Our target is a DUF302 domain-containing protein from Bacteroidota. The site we are looking at combines helices, a stretch of strand and a loop, and its partner is a helical minibinder of 63 residues.

Here is the target: MKRASLSVLIITLLLSCQAKGQDGFHKLKSIHSIDETVGKLSNVLKAKGMTIFSVIDHQQGALAVDMELRRTTLVIFGSPKVGTKLMQCDQRVGYALPLKMLIWQDDAGIIWLGYRDPSKLKTEYDLESCSETIEKVKSAMSNFATAATS

And here is the starting binder: GETYAEFRERFLRKAAAASPQAYQQALYLFDLLEENVKDPATFERRFRLLKASMERHFRVVYQ

In silico complex, binder last:
């Protein structure tokens, strides 16, 4: 009986960690279709001088291996100027770059755009001297997300 | 309609003209389909879905 109570606590902690995998992850509902949301994001990124390194449609991979996946598209983008500033503070942040946004359809049919809060990089890397750059990145990503979803 | 072999050739040319990344992504998906889907009827169904998805994606990203 005491071991059953501990086992329930362990299972609850694992479920909490899985649910908290979205903590620090910003997401917005899109009023547009997933294709329109991806297109609008691409347009604003280009208009703001970002390079789009890759757009990965994960559903294509699922289709190609005969599996089912709701629409899930990853947009990978950045700027060498911004990336270099961050890596000059802590070269290891290059592991977390380039930045990216995910656009997906959930099981209720809602289209989401999500991205990791760039300020979380300051908890993982030594970026104190880059705080101004991090705040600019955070503001820019919020603006890109709003432009793509509204 | 367009066969798989015809689509593969046409799309790889279009993707190559757009960027090396578009070409590599297309080639990867075609290789995956050929390697993982052996049943001909399943292959045809997945091909049709993949073709529609790849054409939409290309239009959104590279158009």
């Amino acid at each position: 009986m005491k071991r059953a109570s501990l086992s329930v606590l362990i299972i609850t902690l694992l479920l909490s960690c899985q649910a908290k995998g979205q903590d620090g992850f910003h997401k917005l509902k899109s009023i547009h279709s997933i294709d329109e949301t991806v297109g609008k994001l691409s347009n604003v990124l280009k208009a703001k001088g970002m390079t789009i390194f890759s757009v990965i449609d994960h559903q294509q991979g699922a289709l190609a291996v005969d599996m089912e996946l709701r629409r899930t598209t990853l947009v990978i983008f950045g700027s060498p100027k911004v990336g270099t500033k961050l890596m000059q503070c802590d070269q290891r942040v290059g592991y977390a770059l380039p930045l990216k946004m995910l656009i997906w359809q959930d099981d209720a049919g809602i289209i989401w755009l999500g991205y990791r809060d760039p300020s979380k990089l300051k908890t993982e890397y030594d970026l104190e001297s880059c705080s101004e750059t991090i705040e600019k990145v955070k503001s820019a990503m919020s603006n890109f997300a709003t432009a793509a979803t509204s | 309609g367009e066969t798989y072999a015809e689509f593969r050739e046409r799309f790889l040319r279009k993707a190559a003209a757009a960027s090396p990344q578009a070409y590599q992504q297309a080639l990867y998906l075609f290789d995956l389909l050929e390697e993982n889907v052996k049943d001909p009827a399943t292959f045809e169904r997945r091909f049709r879905l993949l073709k529609a998805s790849m054409e939409r994606h290309f239009r959104v990203v590279y158009q």

The site runs from the target's strand at Val55, through a helix bearing Gln60, Leu63, Ala64 and Val65, to an acidic loop with Asp66 and Glu68. Another target helix contributes Asp35 and Val38. The binder covers this surface with its second and third helices.

All structures and outcomes here are computed predictions, and experiments might show something different. Each variant is built on the current lead, the best design so far, and compared with it.

## Variant 1: Leu32→Phe and Arg46→Tyr

We would expect the Leu32→Phe, Arg46→Tyr variant to bind far more weakly than the starting design. The binder's Leu32 originally rests on target Ala64 and Val65, while its Arg46 forms salt bridges with target Asp66 and Glu68. The variant cannot be placed reliably on the target. Losing a positive charge beside an acidic loop is a plausible cause, although the bulkier ring at binder position 32 may also contribute.

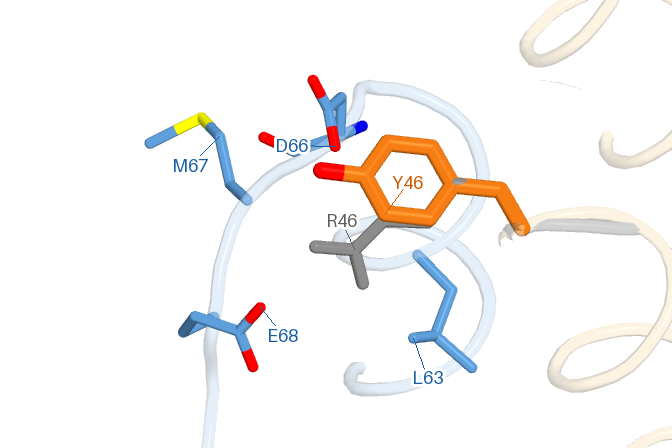
Arg46→Tyr laid onto the earlier pose, with the old side chain gray, the new one orange, and target Leu63, Asp66 and Glu68 blue. The close-ups each come from a single predicted structure, whose polar contacts are dashed; only those that persist from model to model count as bonds in the text.

## Variant 2: Leu50→Val and His57→Phe

With Leu50→Val and His57→Phe, the predicted interaction is severely undermined. In the binder's third helix, Leu50 lies against target Gln60, and His57 both touches target Val55 and hydrogen-bonds to its backbone. Phenylalanine cannot make that bond, and valine has less reach than leucine. Either could matter, but no trustworthy complex emerges to show us.

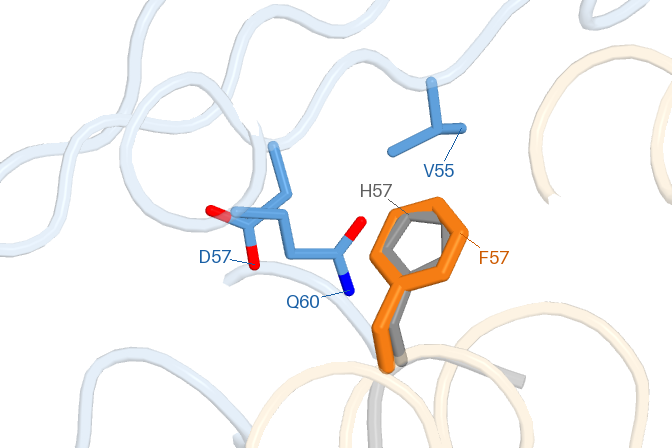
His57→Phe beside target Val55, Asp57 and Gln60.

## Variant 3: Leu29→Phe and Leu32→Phe

In the Leu29→Phe, Leu32→Phe variant, modelled recognition of the target is far poorer. These second-helix leucines meet the target helix, the first at Gln60 and the second at Ala64 and Val65. With two rigid rings in their place, the binder's position becomes uncertain. Crowding is a reasonable guess, though we cannot assign it to either ring.

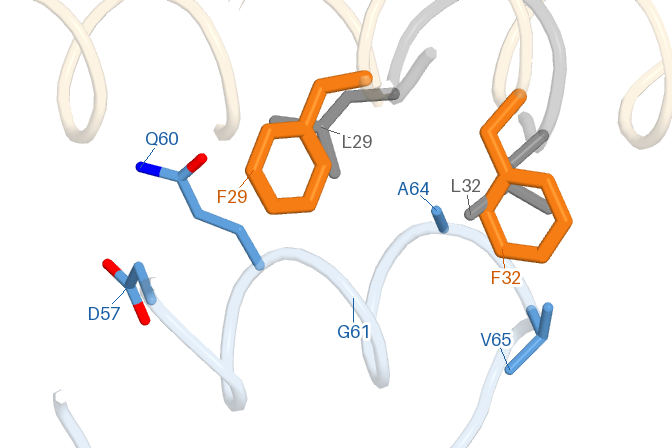
Leu29→Phe and Leu32→Phe opposite target Gln60, Gly61, Ala64 and Val65.

## Variant 4: Gln21→Tyr and Leu50→Val

Checked computationally, Gln21→Tyr with Leu50→Val looks like a major downgrade. Gln21, in the binder's second helix, has no lasting contact, whereas Leu50 leans on target Gln60. No convincing bound arrangement is found. Both variants containing Leu50→Val fare badly, which casts suspicion on the shorter, less helix-friendly valine, but neither tests it alone.

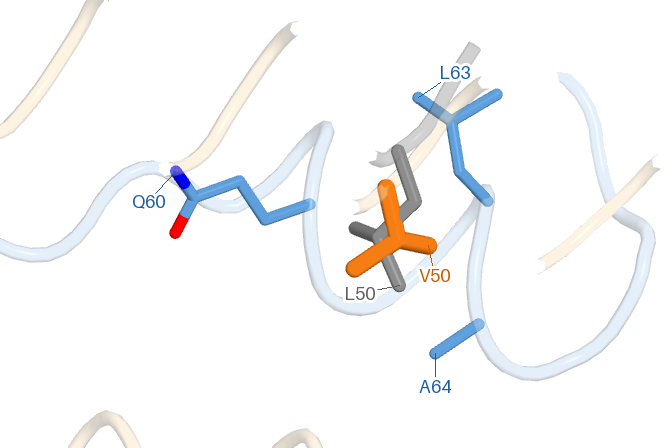
Leu50→Val near target Gln60, Leu63 and Ala64.

## Variant 5: Tyr23→Arg and Val37→Ile

For Tyr23→Arg with Val37→Ile, the computed verdict is a gain. Val37, in a binder loop, only grazes target Ala64 and Asp66, while isoleucine, one carbon larger, settles against Asp66. Binder position 23, in the second helix, makes no steady contact before or after. Nearby, the binder's Gln21 picks up hydrogen bonds to target Ser54 and the backbone of target Phe53.

Better loop packing may help, but so may an indirect effect of the arginine. Both changes go forward in the current lead.

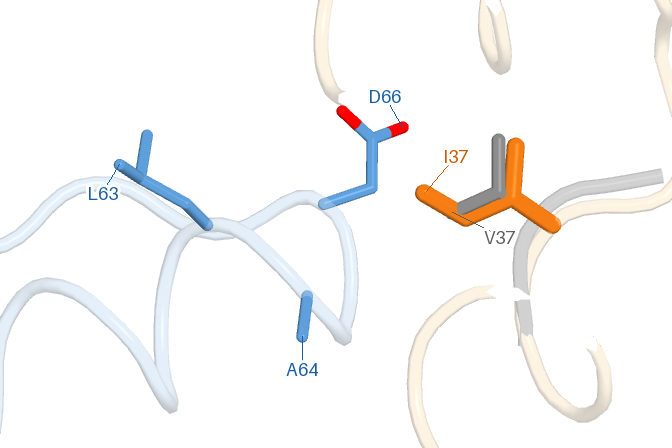
Val37→Ile with target Leu63, Ala64 and Asp66.

## Variant 6: His57→Pro

His57→Pro leaves us with a much weaker predicted binder. In the current lead, the histidine sits against target Val55, and with proline there is no dependable docking. Proline lacks the backbone amide hydrogen that a helix relies on, so it probably distorts the third helix as well as removing the ring.

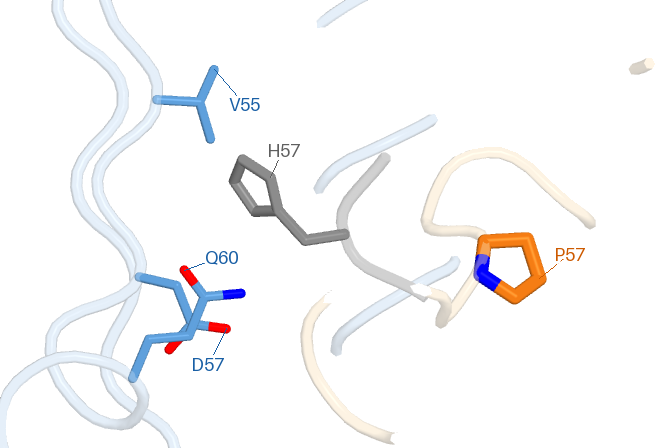
His57→Pro laid onto the earlier pose, with target Val55, Asp57 and Gln60.

## Variant 7: Ser53→Pro and Arg56→Ile

One would expect the Ser53→Pro, Arg56→Ile variant to hold the target far less tightly than the current lead does. Binder Ser53 hydrogen-bonds to target Gln60 through both side chain and backbone, and binder Arg56 lies near the like-charged target Arg71. The variant finds no clear seat on the target. Any relief from repulsion is presumably outweighed, perhaps by putting proline in the helix and giving up the serine hydroxyl.

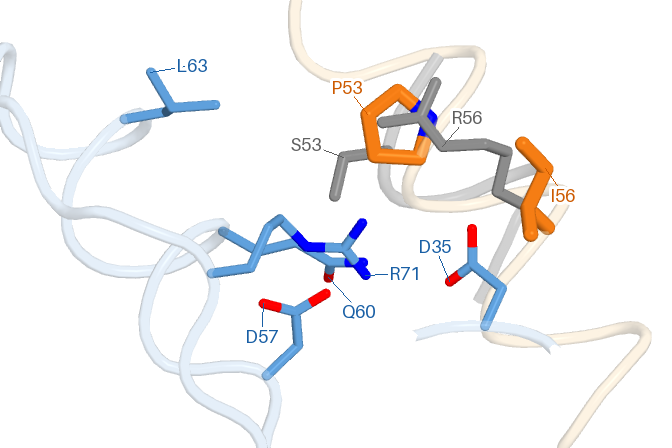
Ser53→Pro and Arg56→Ile among target Asp35, Asp57, Gln60 and Arg71.

## Variant 8: Ser53→Met

Through Ser53→Met alone, the modelled interaction is badly weakened. Methionine keeps the backbone hydrogen bond to target Gln60 and spreads over target Gln59, Gln60 and Leu63, while binder Arg56 gains packing against target Asp35. But the serine's side-chain bond to Gln60 disappears, as do the bonds from binder Gln21. This suggests that added packing cannot replace a small hydrogen-bonding group in this polar spot.

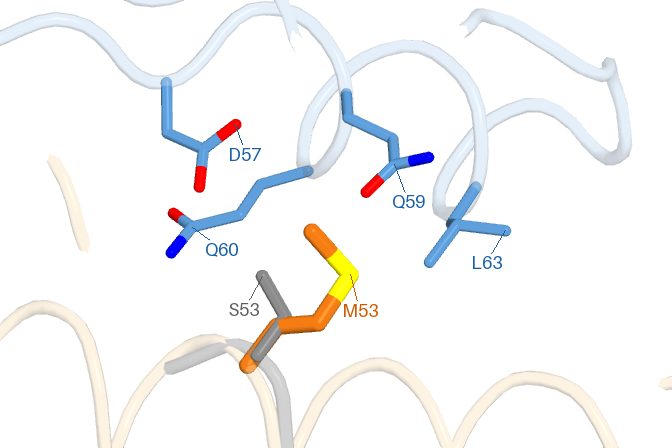
Ser53→Met alongside target Asp57, Gln59, Gln60 and Leu63.

## Variant 9: Leu33→Thr

In the Leu33→Thr variant, predicted recognition is much poorer. Both side chains reach target Ala64 from the second helix, but binder Gln21 loses its hydrogen bonds. Threonine offers less nonpolar surface and suits a helix less well, so it may keep the same neighbour while supporting it poorly.

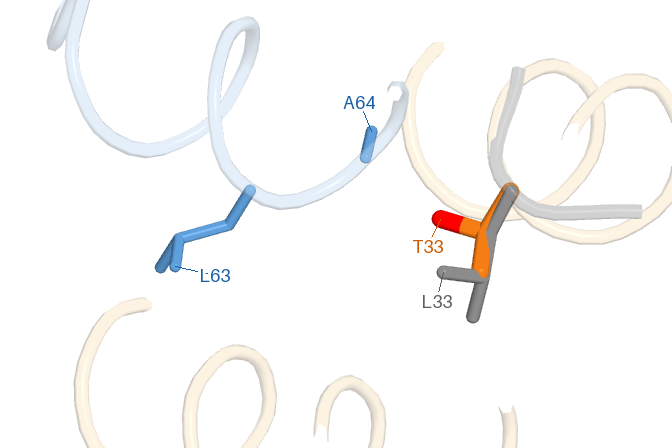
Leu33→Thr facing target Leu63 and Ala64.

## Variant 10: Leu33→Glu

We check Leu33→Glu in silico, and it looks like a steep downgrade. Leucine covers the methyl group of target Ala64, whereas the glutamate variant yields no credible complex. Burying a charge against a nonpolar patch is costly, which would explain the result. Together with threonine, this points to a preference for a hydrophobic side chain here.

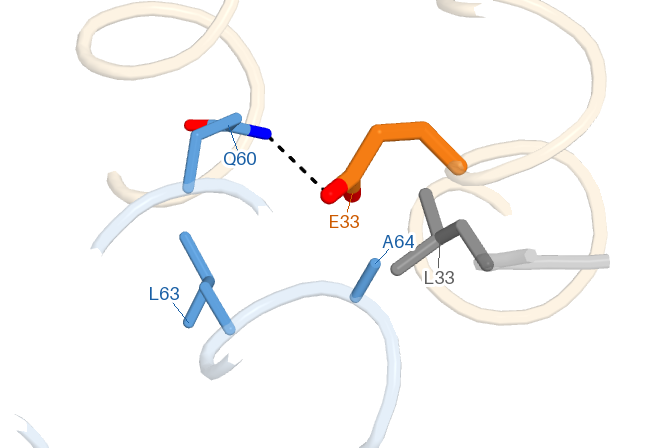
Leu33→Glu near target Gln60, Leu63 and Ala64.

## Variant 11: Asn36→Tyr

On Asn36→Tyr, the predicted verdict is a heavy loss. The asparagine, at the end of the binder's second helix, tucks against target Val65. With tyrosine, the binding geometry is unresolved. There may be too little room for a large ring, although we have no new contacts to confirm it.

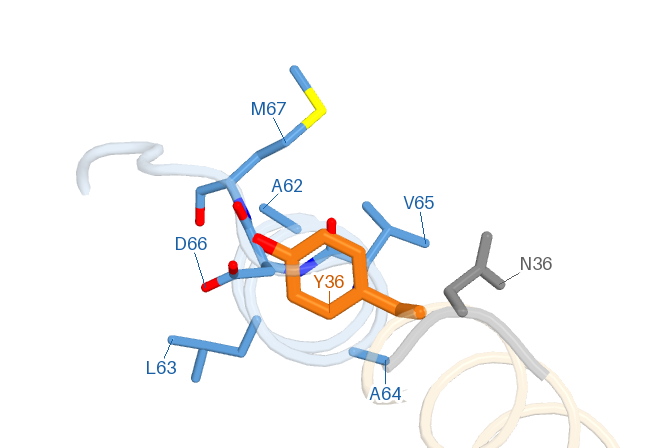
Asn36→Tyr laid onto the earlier pose, with target Ala64, Val65 and Asp66.

## Variant 12: Leu29→Met and Leu32→Met

Leu29→Met and Leu32→Met leave a binder that is predicted to be far weaker. Met29 keeps the contact with target Gln60 and adds target Gly61, and binder Ser53 gains a hydrogen bond to target Asp57. However, Met32 merely brushes target Ala64 and Val65, where leucine packs properly, and binder Gln21 loses its bonds. The losses, perhaps with the cost of ordering two flexible side chains, appear to outweigh the gains.

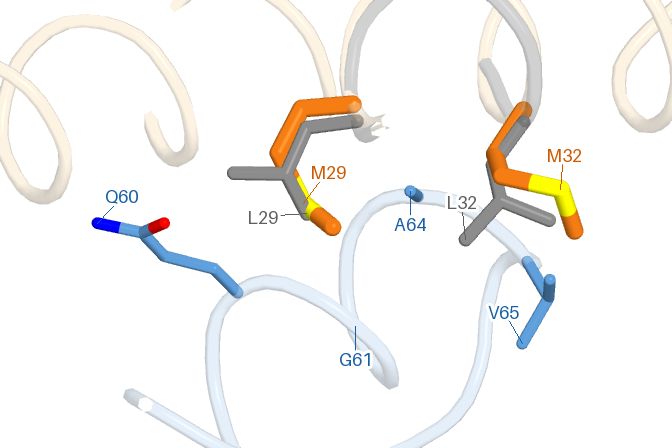
Leu29→Met and Leu32→Met with target Gln60, Gly61, Ala64 and Val65.

## Variant 13: Val61→Tyr

We would expect the Val61→Tyr variant to bind much more weakly than the current lead. The valine, near the end of the binder's third helix, rests on target Val55. Tyrosine retains that contact, reaches target Ile52 and hydrogen-bonds to its backbone. These contacts do not explain the outcome, and they remind us that touching more of the target need not improve a design.

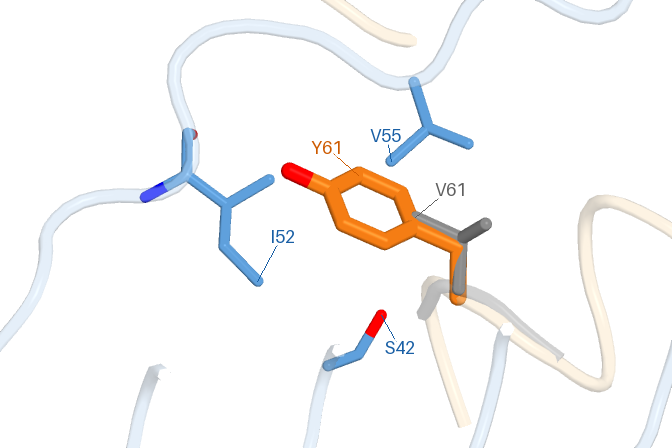
Val61→Tyr beside target Ser42, Ile52 and Val55.

## Variant 14: Leu33→Met and Val60→Lys

With Leu33→Met and Val60→Lys, the computed interaction is undermined, though less severely than in the earlier losses. Methionine still covers target Ala64. In the binder's third helix, Val60 touches target Asp35 and Val38, but lysine keeps only Asp35 and forms no salt bridge with it. The lost nonpolar contact may be responsible, although methionine could share the cost.

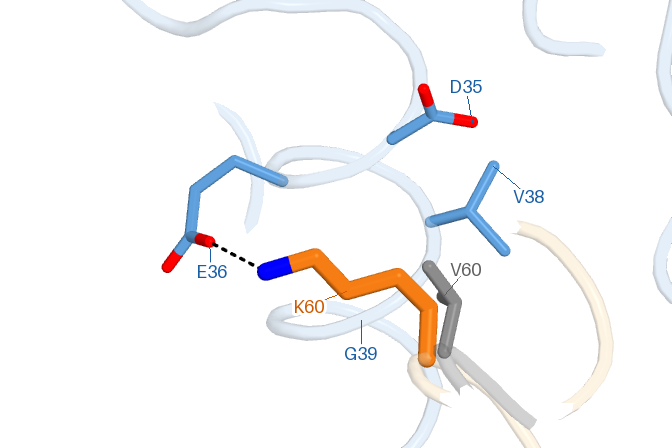
Val60→Lys near target Asp35, Glu36, Val38 and Gly39.

## Variant 15: Leu29→Tyr

In the Leu29→Tyr variant, predicted recognition of the target is better. Where leucine meets only target Gln60, tyrosine lies across Gln60 and Gly61 and hydrogen-bonds to the backbone of target Asp57. Binder Ser53 also bonds to Asp57, while binder Gln21 lets go of target Ser54 and binder Leu32 of target Val65.

Glycine has no side chain, so it plausibly leaves room for a flat ring whose hydroxyl can reach polar groups beyond. This also hints that ring size at binder position 29 is not, by itself, the trouble in variant 3. Tyr29 joins the current lead.

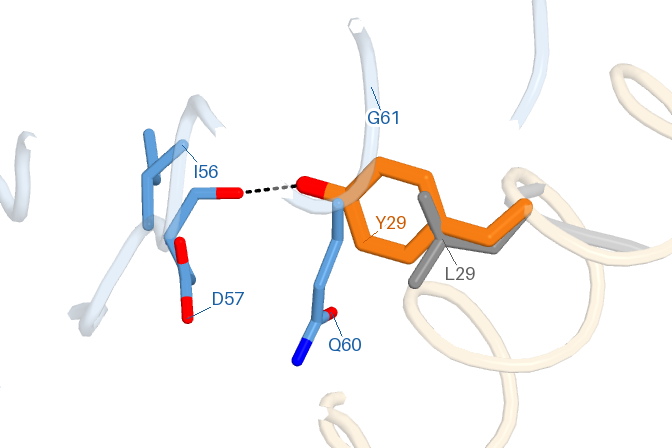
Leu29→Tyr with target Ile56, Asp57, Gln60 and Gly61.

## Variant 16: Leu27→Ala and Phe30→Leu

Checked by computation, Leu27→Ala with Phe30→Leu looks like an upgrade. Neither of these second-helix positions holds a steady contact with the target, before or after, so the contacts offer no explanation. Smaller side chains might adjust how the binder's own helices fit together. Both changes are carried forward.

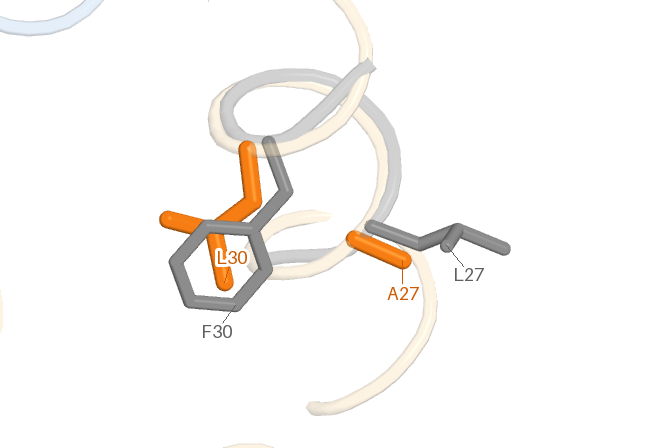
Leu27→Ala and Phe30→Leu, with no target residue close enough to draw.

## Variant 17: Tyr29→Leu and Ile37→Val

For Tyr29→Leu with Ile37→Val, the modelled verdict is a large loss. Both changes restore starting residues. Leucine keeps target Gln60 but gives up Gly61, and valine only skims target Ala64 and Asp66, where isoleucine sits against Asp66. Tyr29 no longer shows its hydrogen bond to target Asp57 in the current lead, so lost packing is the likelier explanation, though we cannot divide the effect between the two positions.

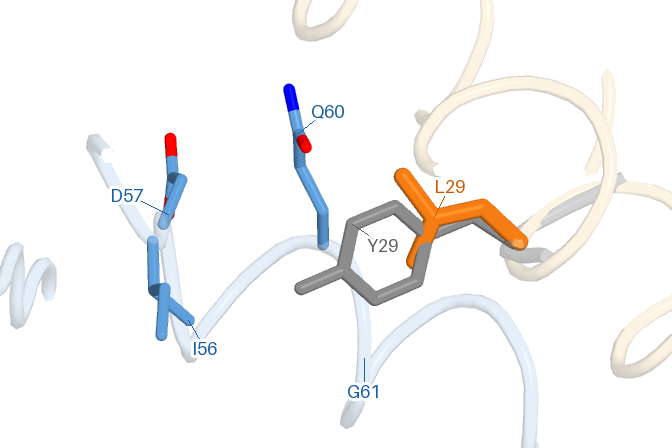
Tyr29→Leu beside target Ile56, Asp57, Gln60 and Gly61.

## What this target wants

The best design overall is variant 16, which carries Tyr23→Arg, Leu27→Ala, Leu29→Tyr, Phe30→Leu and Val37→Ile. It is predicted to be a far better binder than the start, and its interface is modelled with confidence.

Here is its sequence: GETYAEFRERFLRKAAAASPQARQQAAYYLDLLEENIKDPATFERRFRLLKASMERHFRVVYQ

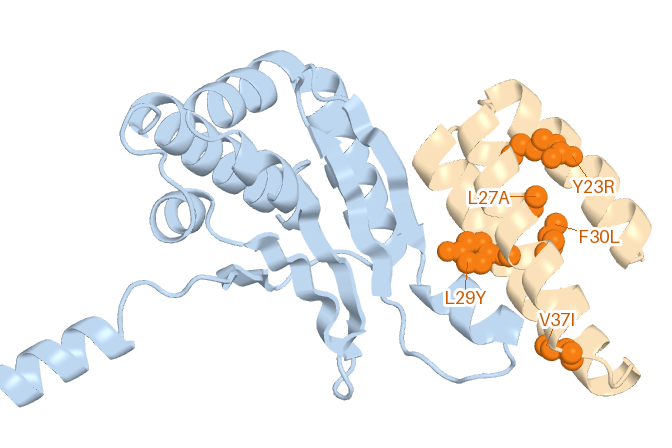
The whole final complex, with the target pale blue, the binder pale orange, and side chains that differ from the start as orange spheres.

The predictions favor a binder that fits closely around the target helix from Gln60 to Val65. On one side, that means tyrosine at binder position 29 over target Gln60 and Gly61, leucines at 32 and 33 against target Ala64, a compact asparagine at 36 against target Val65, and isoleucine at 37 reaching target Asp66. Of the retained changes, only the tyrosine shows its benefit alone. The isoleucine arrives together with Arg23, and the smaller residues at 27 and 30 come as a pair.

Along the binder's third helix, the predictions favor a small polar Ser53 bonding to target Asp57 and Gln60, with His57 and Val61 resting on target Val55. The best design also keeps a positive Arg46 facing the acidic loop, Leu49 and Leu50 on the target helix, and a nonpolar Val60 on target Val38. The evidence for these is softer, since Leu49 is never changed and the others change only in pairs.

What the predictions discourage is proline in the third helix, polar or charged residues at binder position 33, and bulkier replacements at 36, 53 and 61, and possibly at 32, even when they add contacts.